Substitutions in a minibinder against UPF0291 protein BCE33L1708

The target is the UPF0291 protein BCE33L1708 from Bacillus cereus.

Target sequence: MKNILFRINELSKKEKATGLTVDEKQEQQMLRQNYTQTFRGSLDSILLNTKIVDQNGLNVTPAALQDAQIRLKLSK

Starting binder sequence: SEIEEAKRALREFARENGMEEEVEELKQKKVEGVDTSEEGIEMLSEMFLTFVEFGEPEDAYLLALLLSVLFGEMERANQ

Computed backbone of the complex, before any changes:
Amino acid sequence: MKNILFRINELSKKEKATGLTVDEKQEQQMLRQNYTQTFRGSLDSILLNTKIVDQNGLNVTPAALQDAQIRLKLSK
Amino acid sequence: SEIEEAKRALREFARENGMEEEVEELKQKKVEGVDTSEEGIEMLSEMFLTFVEFGEPEDAYLLALLLSVLFGEMERANQ
């Protein structure tokens, strides 16, 4: 986890300073994808269980969040 | 802290995406089904910061919606 973040930040600094080789760009893309994937299960669980309500308890969950919940249920 | 960094990133994300009014409206709402402890909010803050920088835009947008509600609840709980 920490080593992935360290390498991601290192490549980002190198990209701004000198640019990246093709292999380094591929490594960067893979590391970023792998890092975000570690959150995927937690994020999906949170999204599926979330309900946003107003002061009266009325469900006012934004449409985008509702759409995401539907997609996650169907992808099971 | 990760929470303070996420608050700054949320303001910038909202400005860049034209959702400043939606963020302010959501701060007045409540969330159910989400861990509202400081530790839970720190976890969501880290996710938001990660997805804003490296993730899919839709995931970052959804996290922005959630954090807007949670930050509003935090402000009220601390008053």

All structures here are computed models, and the binding outcomes drawn from them are predictions, not measurements.

The L44M+Y61L variant is predicted to engage the target about as strongly as the starting design, which remains the incumbent. In the binder's third helix, Met44 rests against target Ile46 just as leucine does. In the fourth helix, Tyr61 lies against target Ala64, which the smaller Leu61 hardly reaches, so the ring seems dispensable there.

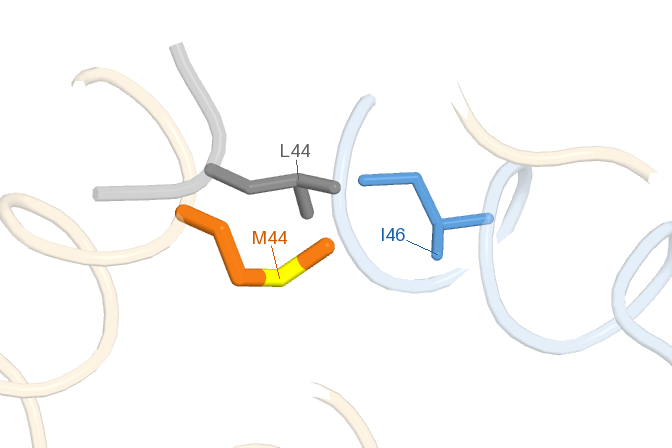
L44M beside target Ile46, with the old side chain in gray, the new one in orange and the target in blue. Here and below, any dashes link polar atoms that lie close in one sampled model; the text follows the consensus of the predictions, so the two can differ.

From what the model says, K27R+K29Q+K30R likely has no effect on binding. Binder position 27 has no stable partner either way, and Gln29 keeps the lysine's contacts with target Ile52, Asp54 and Val60. Binder residue 30 hydrogen bonds to target Val53 backbone to backbone, which either side chain allows.

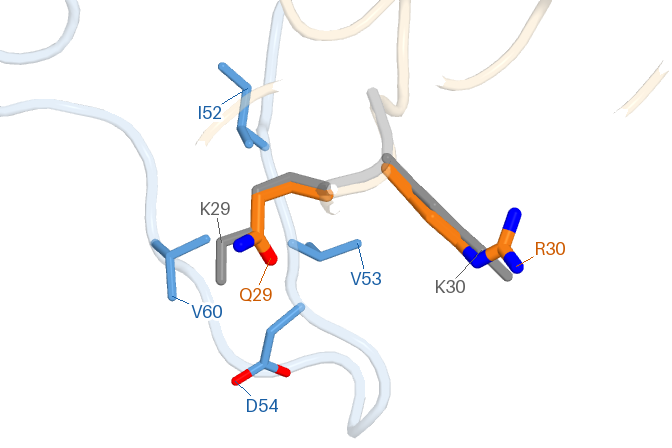
K29Q and K30R with target Ile52, Val53, Asp54 and Val60.

Once V69P is introduced, the design becomes a weaker binder in the model. Val69, in the binder's fourth helix, sits against target Ile52, whereas proline only grazes it. Proline also lacks the amide hydrogen that a helix uses, so both poorer packing and local strain may contribute.

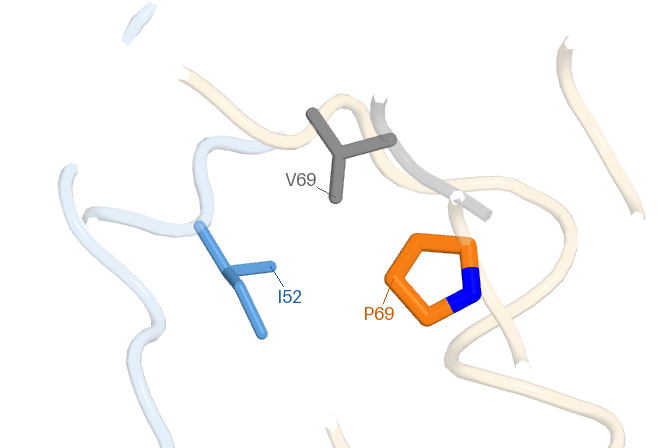
V69P next to target Ile52.

Let's talk about K29Q+K30R. It doesn't change predicted binding. The binder's loop still meets target Ile52, Asp54 and Val60 through residue 29, and its short strand still pairs with target Val53. Both substitutions exchange one long polar side chain for another, which probably explains the indifference.

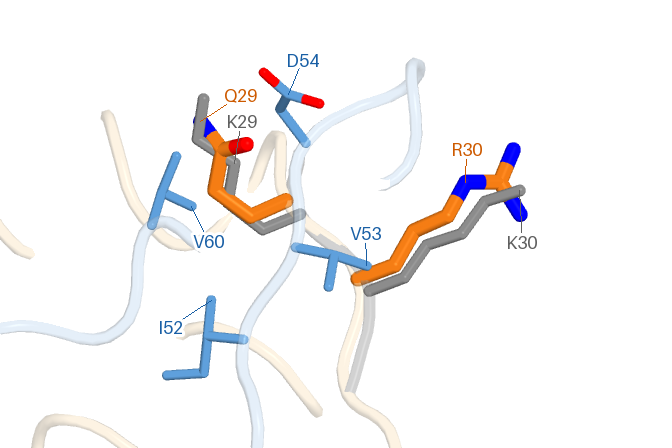
K29Q+K30R alongside target Ile52, Val53, Asp54 and Val60.

The K29Q variant engages the target as strongly as the incumbent does in the prediction. Glutamine covers the same patch of target Ile52, Asp54 and Val60. Despite the nearby aspartate, the lysine's positive charge appears to add little.

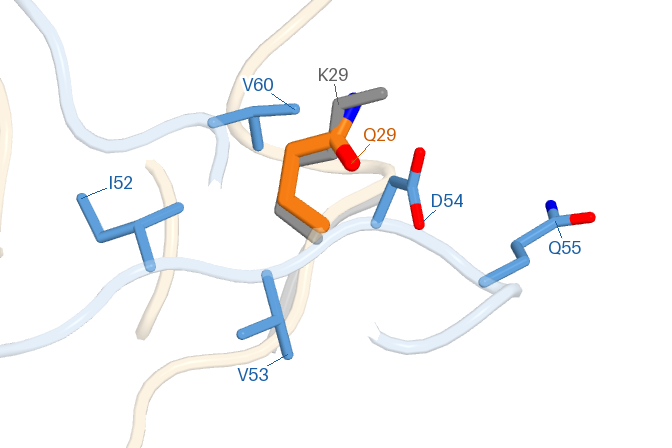
K29Q among target Ile52, Asp54, Val60 and their neighbors.

According to the model, K29L+L62F likely leaves binding unchanged. Binder Leu29 keeps the lysine's partners, suggesting that aliphatic carbons suffice there. In the fourth helix, Phe62 occupies the leucine's site among target Leu47, Ala64, Leu65 and Ala68, a nonpolar surface that seems to accept a ring without rewarding it.

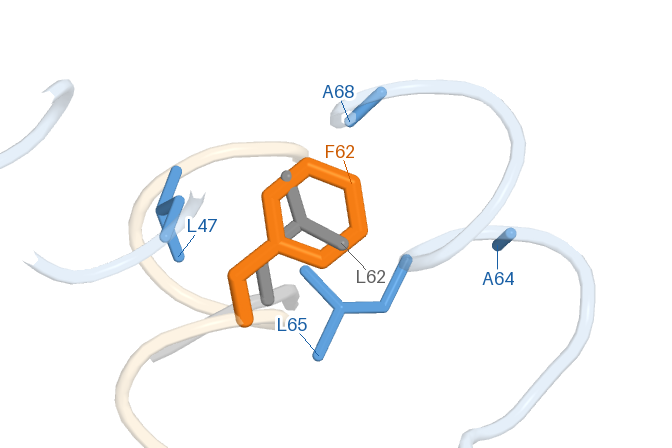
L62F with target Leu47, Ala64, Leu65 and Ala68.

With V34K in place, the binder is expected to hold the target more weakly. Val34, in the loop after the binder's strand, leans on target Thr50, while lysine finds no lasting partner. Binder Met47 also loses touch with target Phe39 and Ser42. Salt bridges appear from binder Glu2 and Glu5 to target Lys13, but apparently do not repay the lost packing.

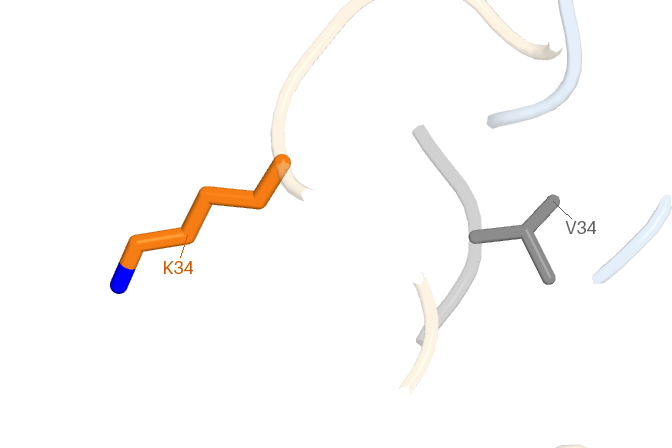
V34K, with the old binder laid onto the new pose and no target residue close enough to draw.

Consider K30R+E46H+V69P. It helps predicted binding, and this variant becomes the incumbent. Binder Arg30 keeps the backbone hydrogen bond to target Val53 and now also nestles against that residue. In the third helix, His46 preserves the glutamate's hydrogen bond to target Tyr35 but gives up contact with target Phe39. Pro69 again only skims target Ile52, and binder Glu58 loses its salt bridge to target Arg71.

The contacts do not readily explain the gain. V69P is unfavorable alone and K30R is neutral in its earlier combinations, so His46 or an interplay among the substitutions may be responsible, but no variant isolates the cause.

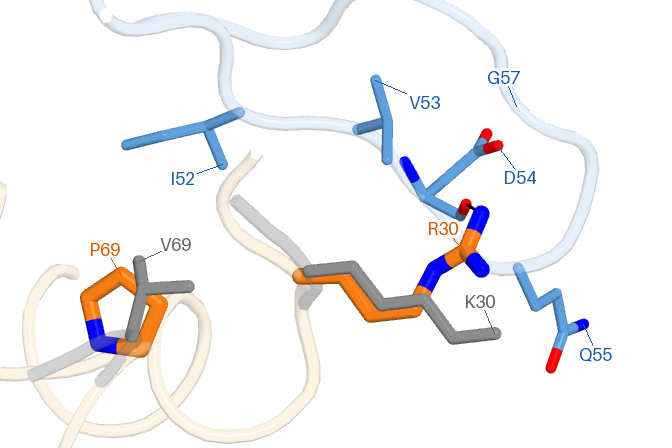
K30R and V69P with target Ile52, Val53, Asp54, Gln55 and Gly57.

The E53N variant is computed to bind about as strongly as the new incumbent. Glu53, in the binder's third helix, brushes target Ser12 and Arg32, and the shorter asparagine brushes only Arg32. There seems to be little to lose at this edge.

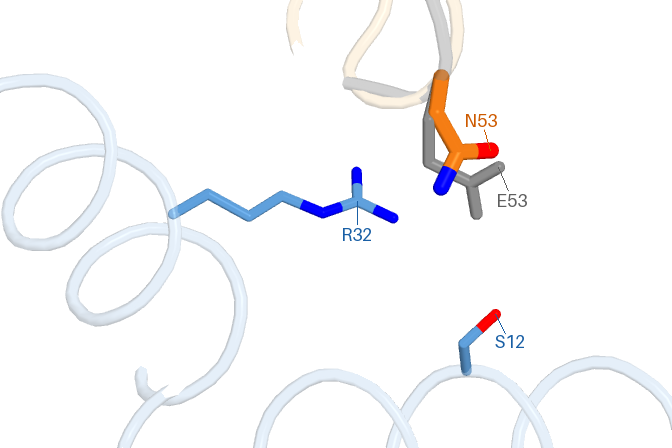
E53N near target Ser12 and Arg32.

The model indicates that K29S+R30K+H46E likely diminishes binding by a large margin. Binder Ser29 scarcely reaches target Ile52, Asp54 and Val60, and Lys30 keeps only the backbone bond to target Val53. Glu46 lies against target Leu5 instead of bonding to Tyr35, and binder Thr50 moves from target Phe39 toward Leu5 and Ile8, suggesting a shift of the third helix. The reversions leave Pro69 without the substitutions that arrived with it, so serine cannot take all the blame.

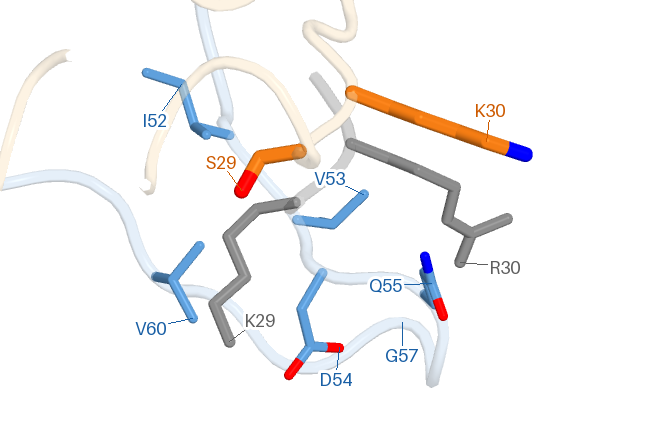
R30K and K29S with target Ile52, Val53, Asp54, Val60 and nearby residues.

Once K29Q is introduced into the current incumbent, it becomes a slightly tighter binder in the prediction, and the substitution is carried forward. Gln29 touches target Ile52, Asp54 and Val60 as lysine does, so the contacts offer no explanation. The same substitution is neutral in the starting design, and its small benefit may depend on the background.

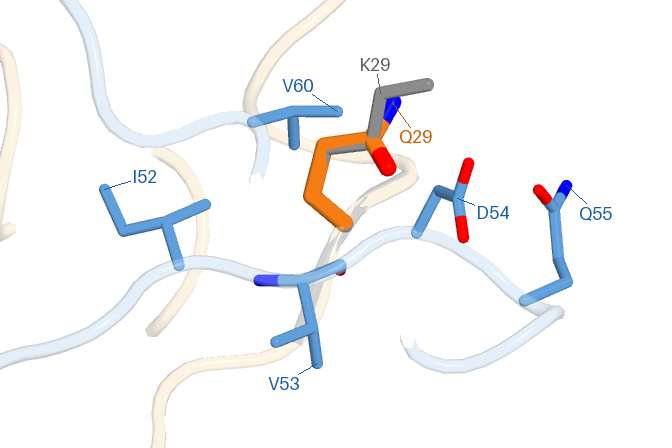
K29Q facing target Ile52, Val53, Asp54, Gln55 and Val60.

Let's turn to E25A. It makes no difference to modelled binding. Neither glutamate nor alanine at this position in the binder's second helix holds a contact with the target, which fits the outcome.

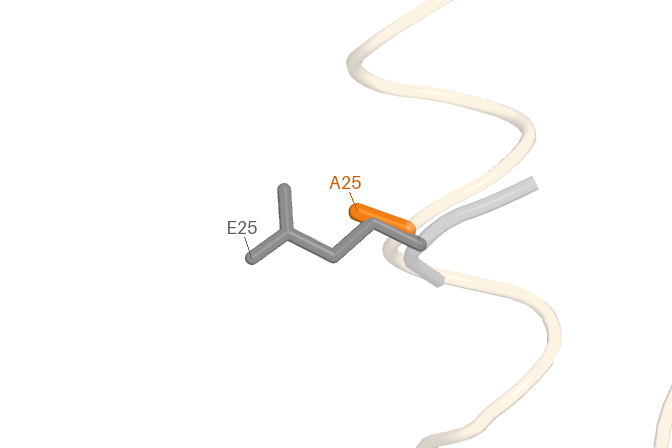
E25A, with no target residue near enough to show.

The E42A variant is expected to engage the target as strongly as the incumbent does. Position 42 belongs to the binder's third helix, which supplies much of the interface, but neither side chain has a persistent target partner.

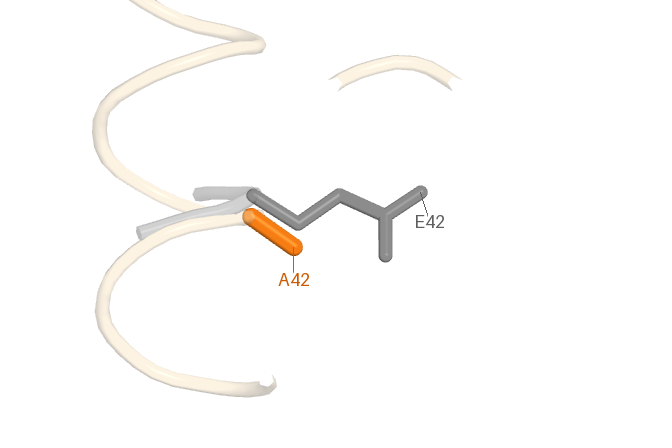
E42A, with no target residue within drawing distance.

From what the model says, E42A+G55E likely enhances binding, and both substitutions pass into the incumbent. Ala42 still makes no contact and is neutral alone, which points to G55E, at least in this pairing. In the loop after the binder's third helix, Gly55 has no partner, while Glu55 just reaches target Lys25 and Arg32. Binder Glu53 also gains a hydrogen bond to target Ser12. A carboxylate near these basic residues may offer a loose attraction short of a salt bridge, and replacing glycine may steady the loop.

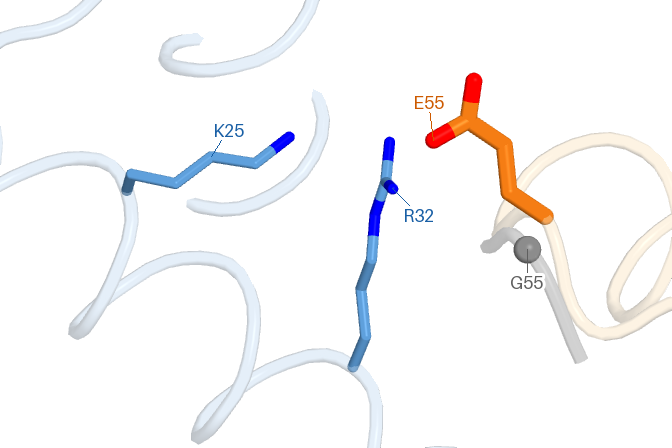
G55E near target Lys25 and Arg32.

With K27R added, the design is predicted to be neither a tighter nor a weaker binder. This second-helix position again has no regular contact with the target. Elsewhere, binder Glu32 gains a salt bridge to target Lys51 while binder Glu53 loses its bond to target Ser12, changes that may offset each other.

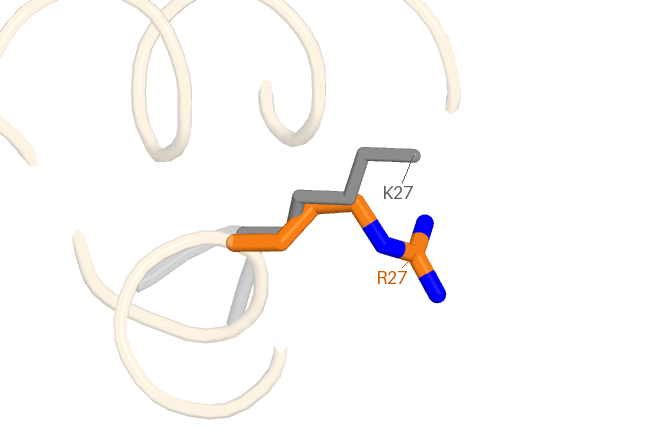
K27R, with no target residue close enough to appear.

Take D59Y next. It hurts predicted binding. Asp59, in the binder's fourth helix, forms a salt bridge with target Arg40. Tyrosine hydrogen bonds to that arginine and lies against both it and target Leu43, but carries no charge, and binder Phe51 loses its own contact with Arg40. The ion pair is probably worth more than the added surface.

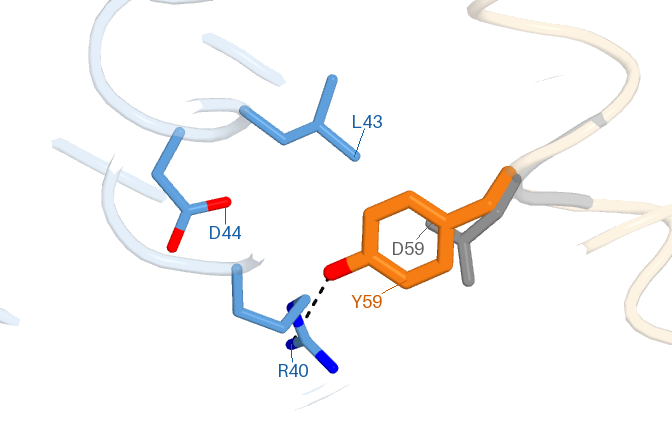
D59Y with target Arg40, Leu43 and Asp44.

The F51M+L66N variant matches the incumbent in computed binding strength. In the binder's third helix, Met51 keeps target Thr36 and Phe39 but lacks the phenylalanine's contacts with Arg40 and Leu43. In the fourth helix, Asn66 stays against target Thr50 and adds a hydrogen bond to it. Each substitution may be harmless, or a gain may hide a loss.

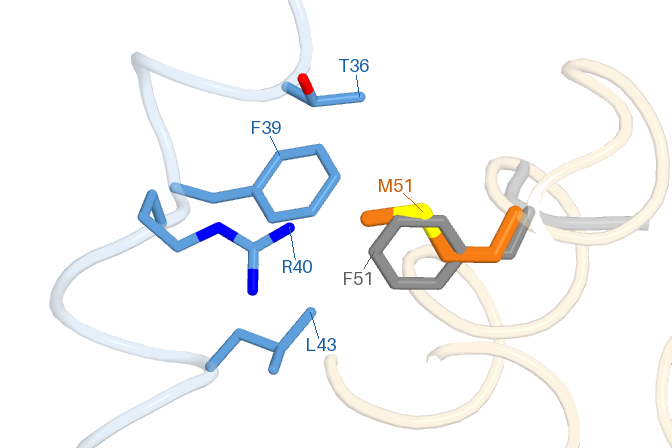
F51M with target Thr36, Phe39, Arg40 and Leu43.

By the model's account, E32Q+L62W likely diminishes binding severely. In the binder's strand, Gln32 retains the backbone bond to target Lys51 and the contact with target Val53. Binder Leu62 rests on target Ala64 and Ala68, whereas Trp62 leaves Ala64 and spreads onto target Leu43, Leu47 and Leu65. The contacts of binder Val34 with target Thr50 and binder Glu53 with target Ser12 also disappear. Since phenylalanine is tolerated earlier, the larger indole may exceed the room available, though the lost charge at position 32 could also matter.

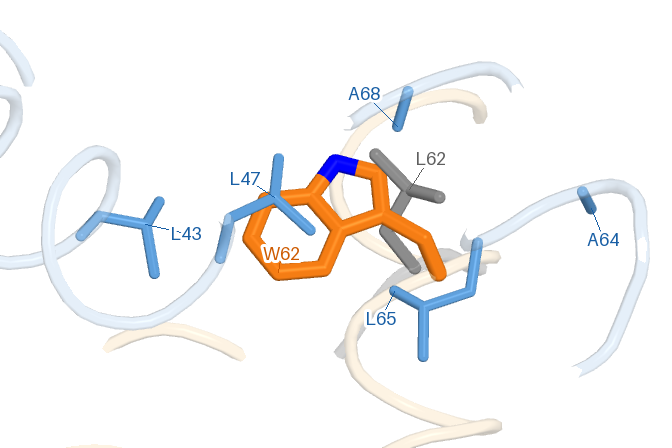
L62W among target Leu43, Leu47, Ala64, Leu65 and Ala68.

Once G33S+F54Y is introduced, modelled binding becomes neither tighter nor weaker. In the binder's loop, Ser33 hydrogen bonds to the backbone of target Asn49, a residue that glycine only brushes. In the third helix, Tyr54 keeps the phenylalanine's contacts with target Ile8, Arg32, Tyr35 and Thr36. The new bond may do little more than replace one to water.

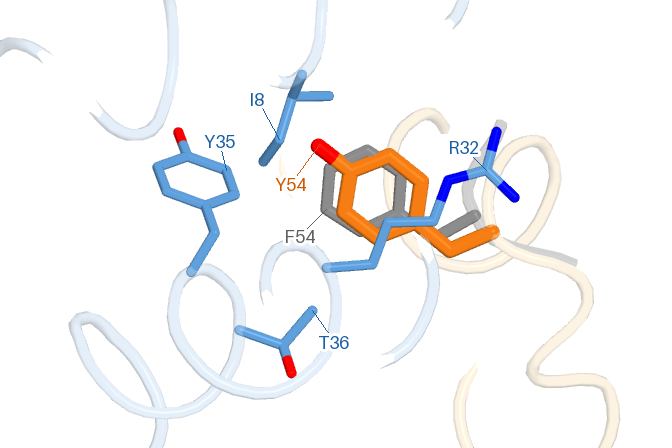
F54Y with target Ile8, Arg32, Tyr35 and Thr36.

The best design overall is the incumbent established by E42A+G55E. It carries K29Q+K30R+E42A+E46H+G55E+V69P and is predicted to bind far better than the starting design, with a confidently modelled interface.

Final binder sequence: SEIEEAKRALREFARENGMEEEVEELKQQRVEGVDTSEEGIAMLSHMFLTFVEFEEPEDAYLLALLLSPLFGEMERANQ

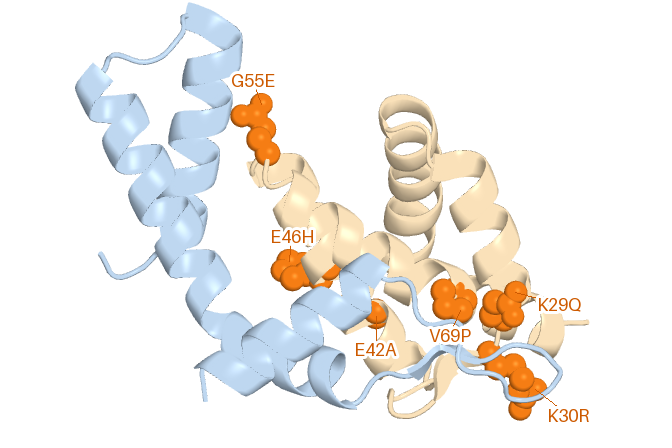
The whole final complex, with the target in pale blue, the binder in pale orange and the side chains that differ from the start as orange spheres.

The predictions favor a binder that pairs a short strand with the target's strand and lays nonpolar helical faces against its helices. Binder residues 30 and 32 supply the backbone bonds to target Val53 and Lys51. Beside them, binder Leu26 covers target Ile52 and Pro62, and Val34 covers target Ile46 and Thr50. Position 29 appears to need enough length to reach target Ile52 and Val60: lysine, leucine and glutamine all serve, with glutamine slightly ahead of lysine in one background.

On the helices, binder Leu44, Met47, Thr50, Phe51 and Leu63 cover the target surface around Phe39, Leu43 and Ile46. An aromatic ring at binder position 54 suits target Ile8 and Tyr35, and a moderately sized hydrophobe at 62 suits target Ala64 and Ala68. The models prefer acidic side chains at 59, opposite target Arg40, and at 55, near target Lys25 and Arg32. Binder His46, bonded to target Tyr35, is favored as part of a set with Arg30 and Pro69.

The predictions argue against lysine at 34, tyrosine at 59 and proline at 69 on its own. Serine at 29 and tryptophan at 62 are also suspect, though each appears only alongside other substitutions. Those tried at binder positions 25, 27 and 42 make little predicted difference by themselves.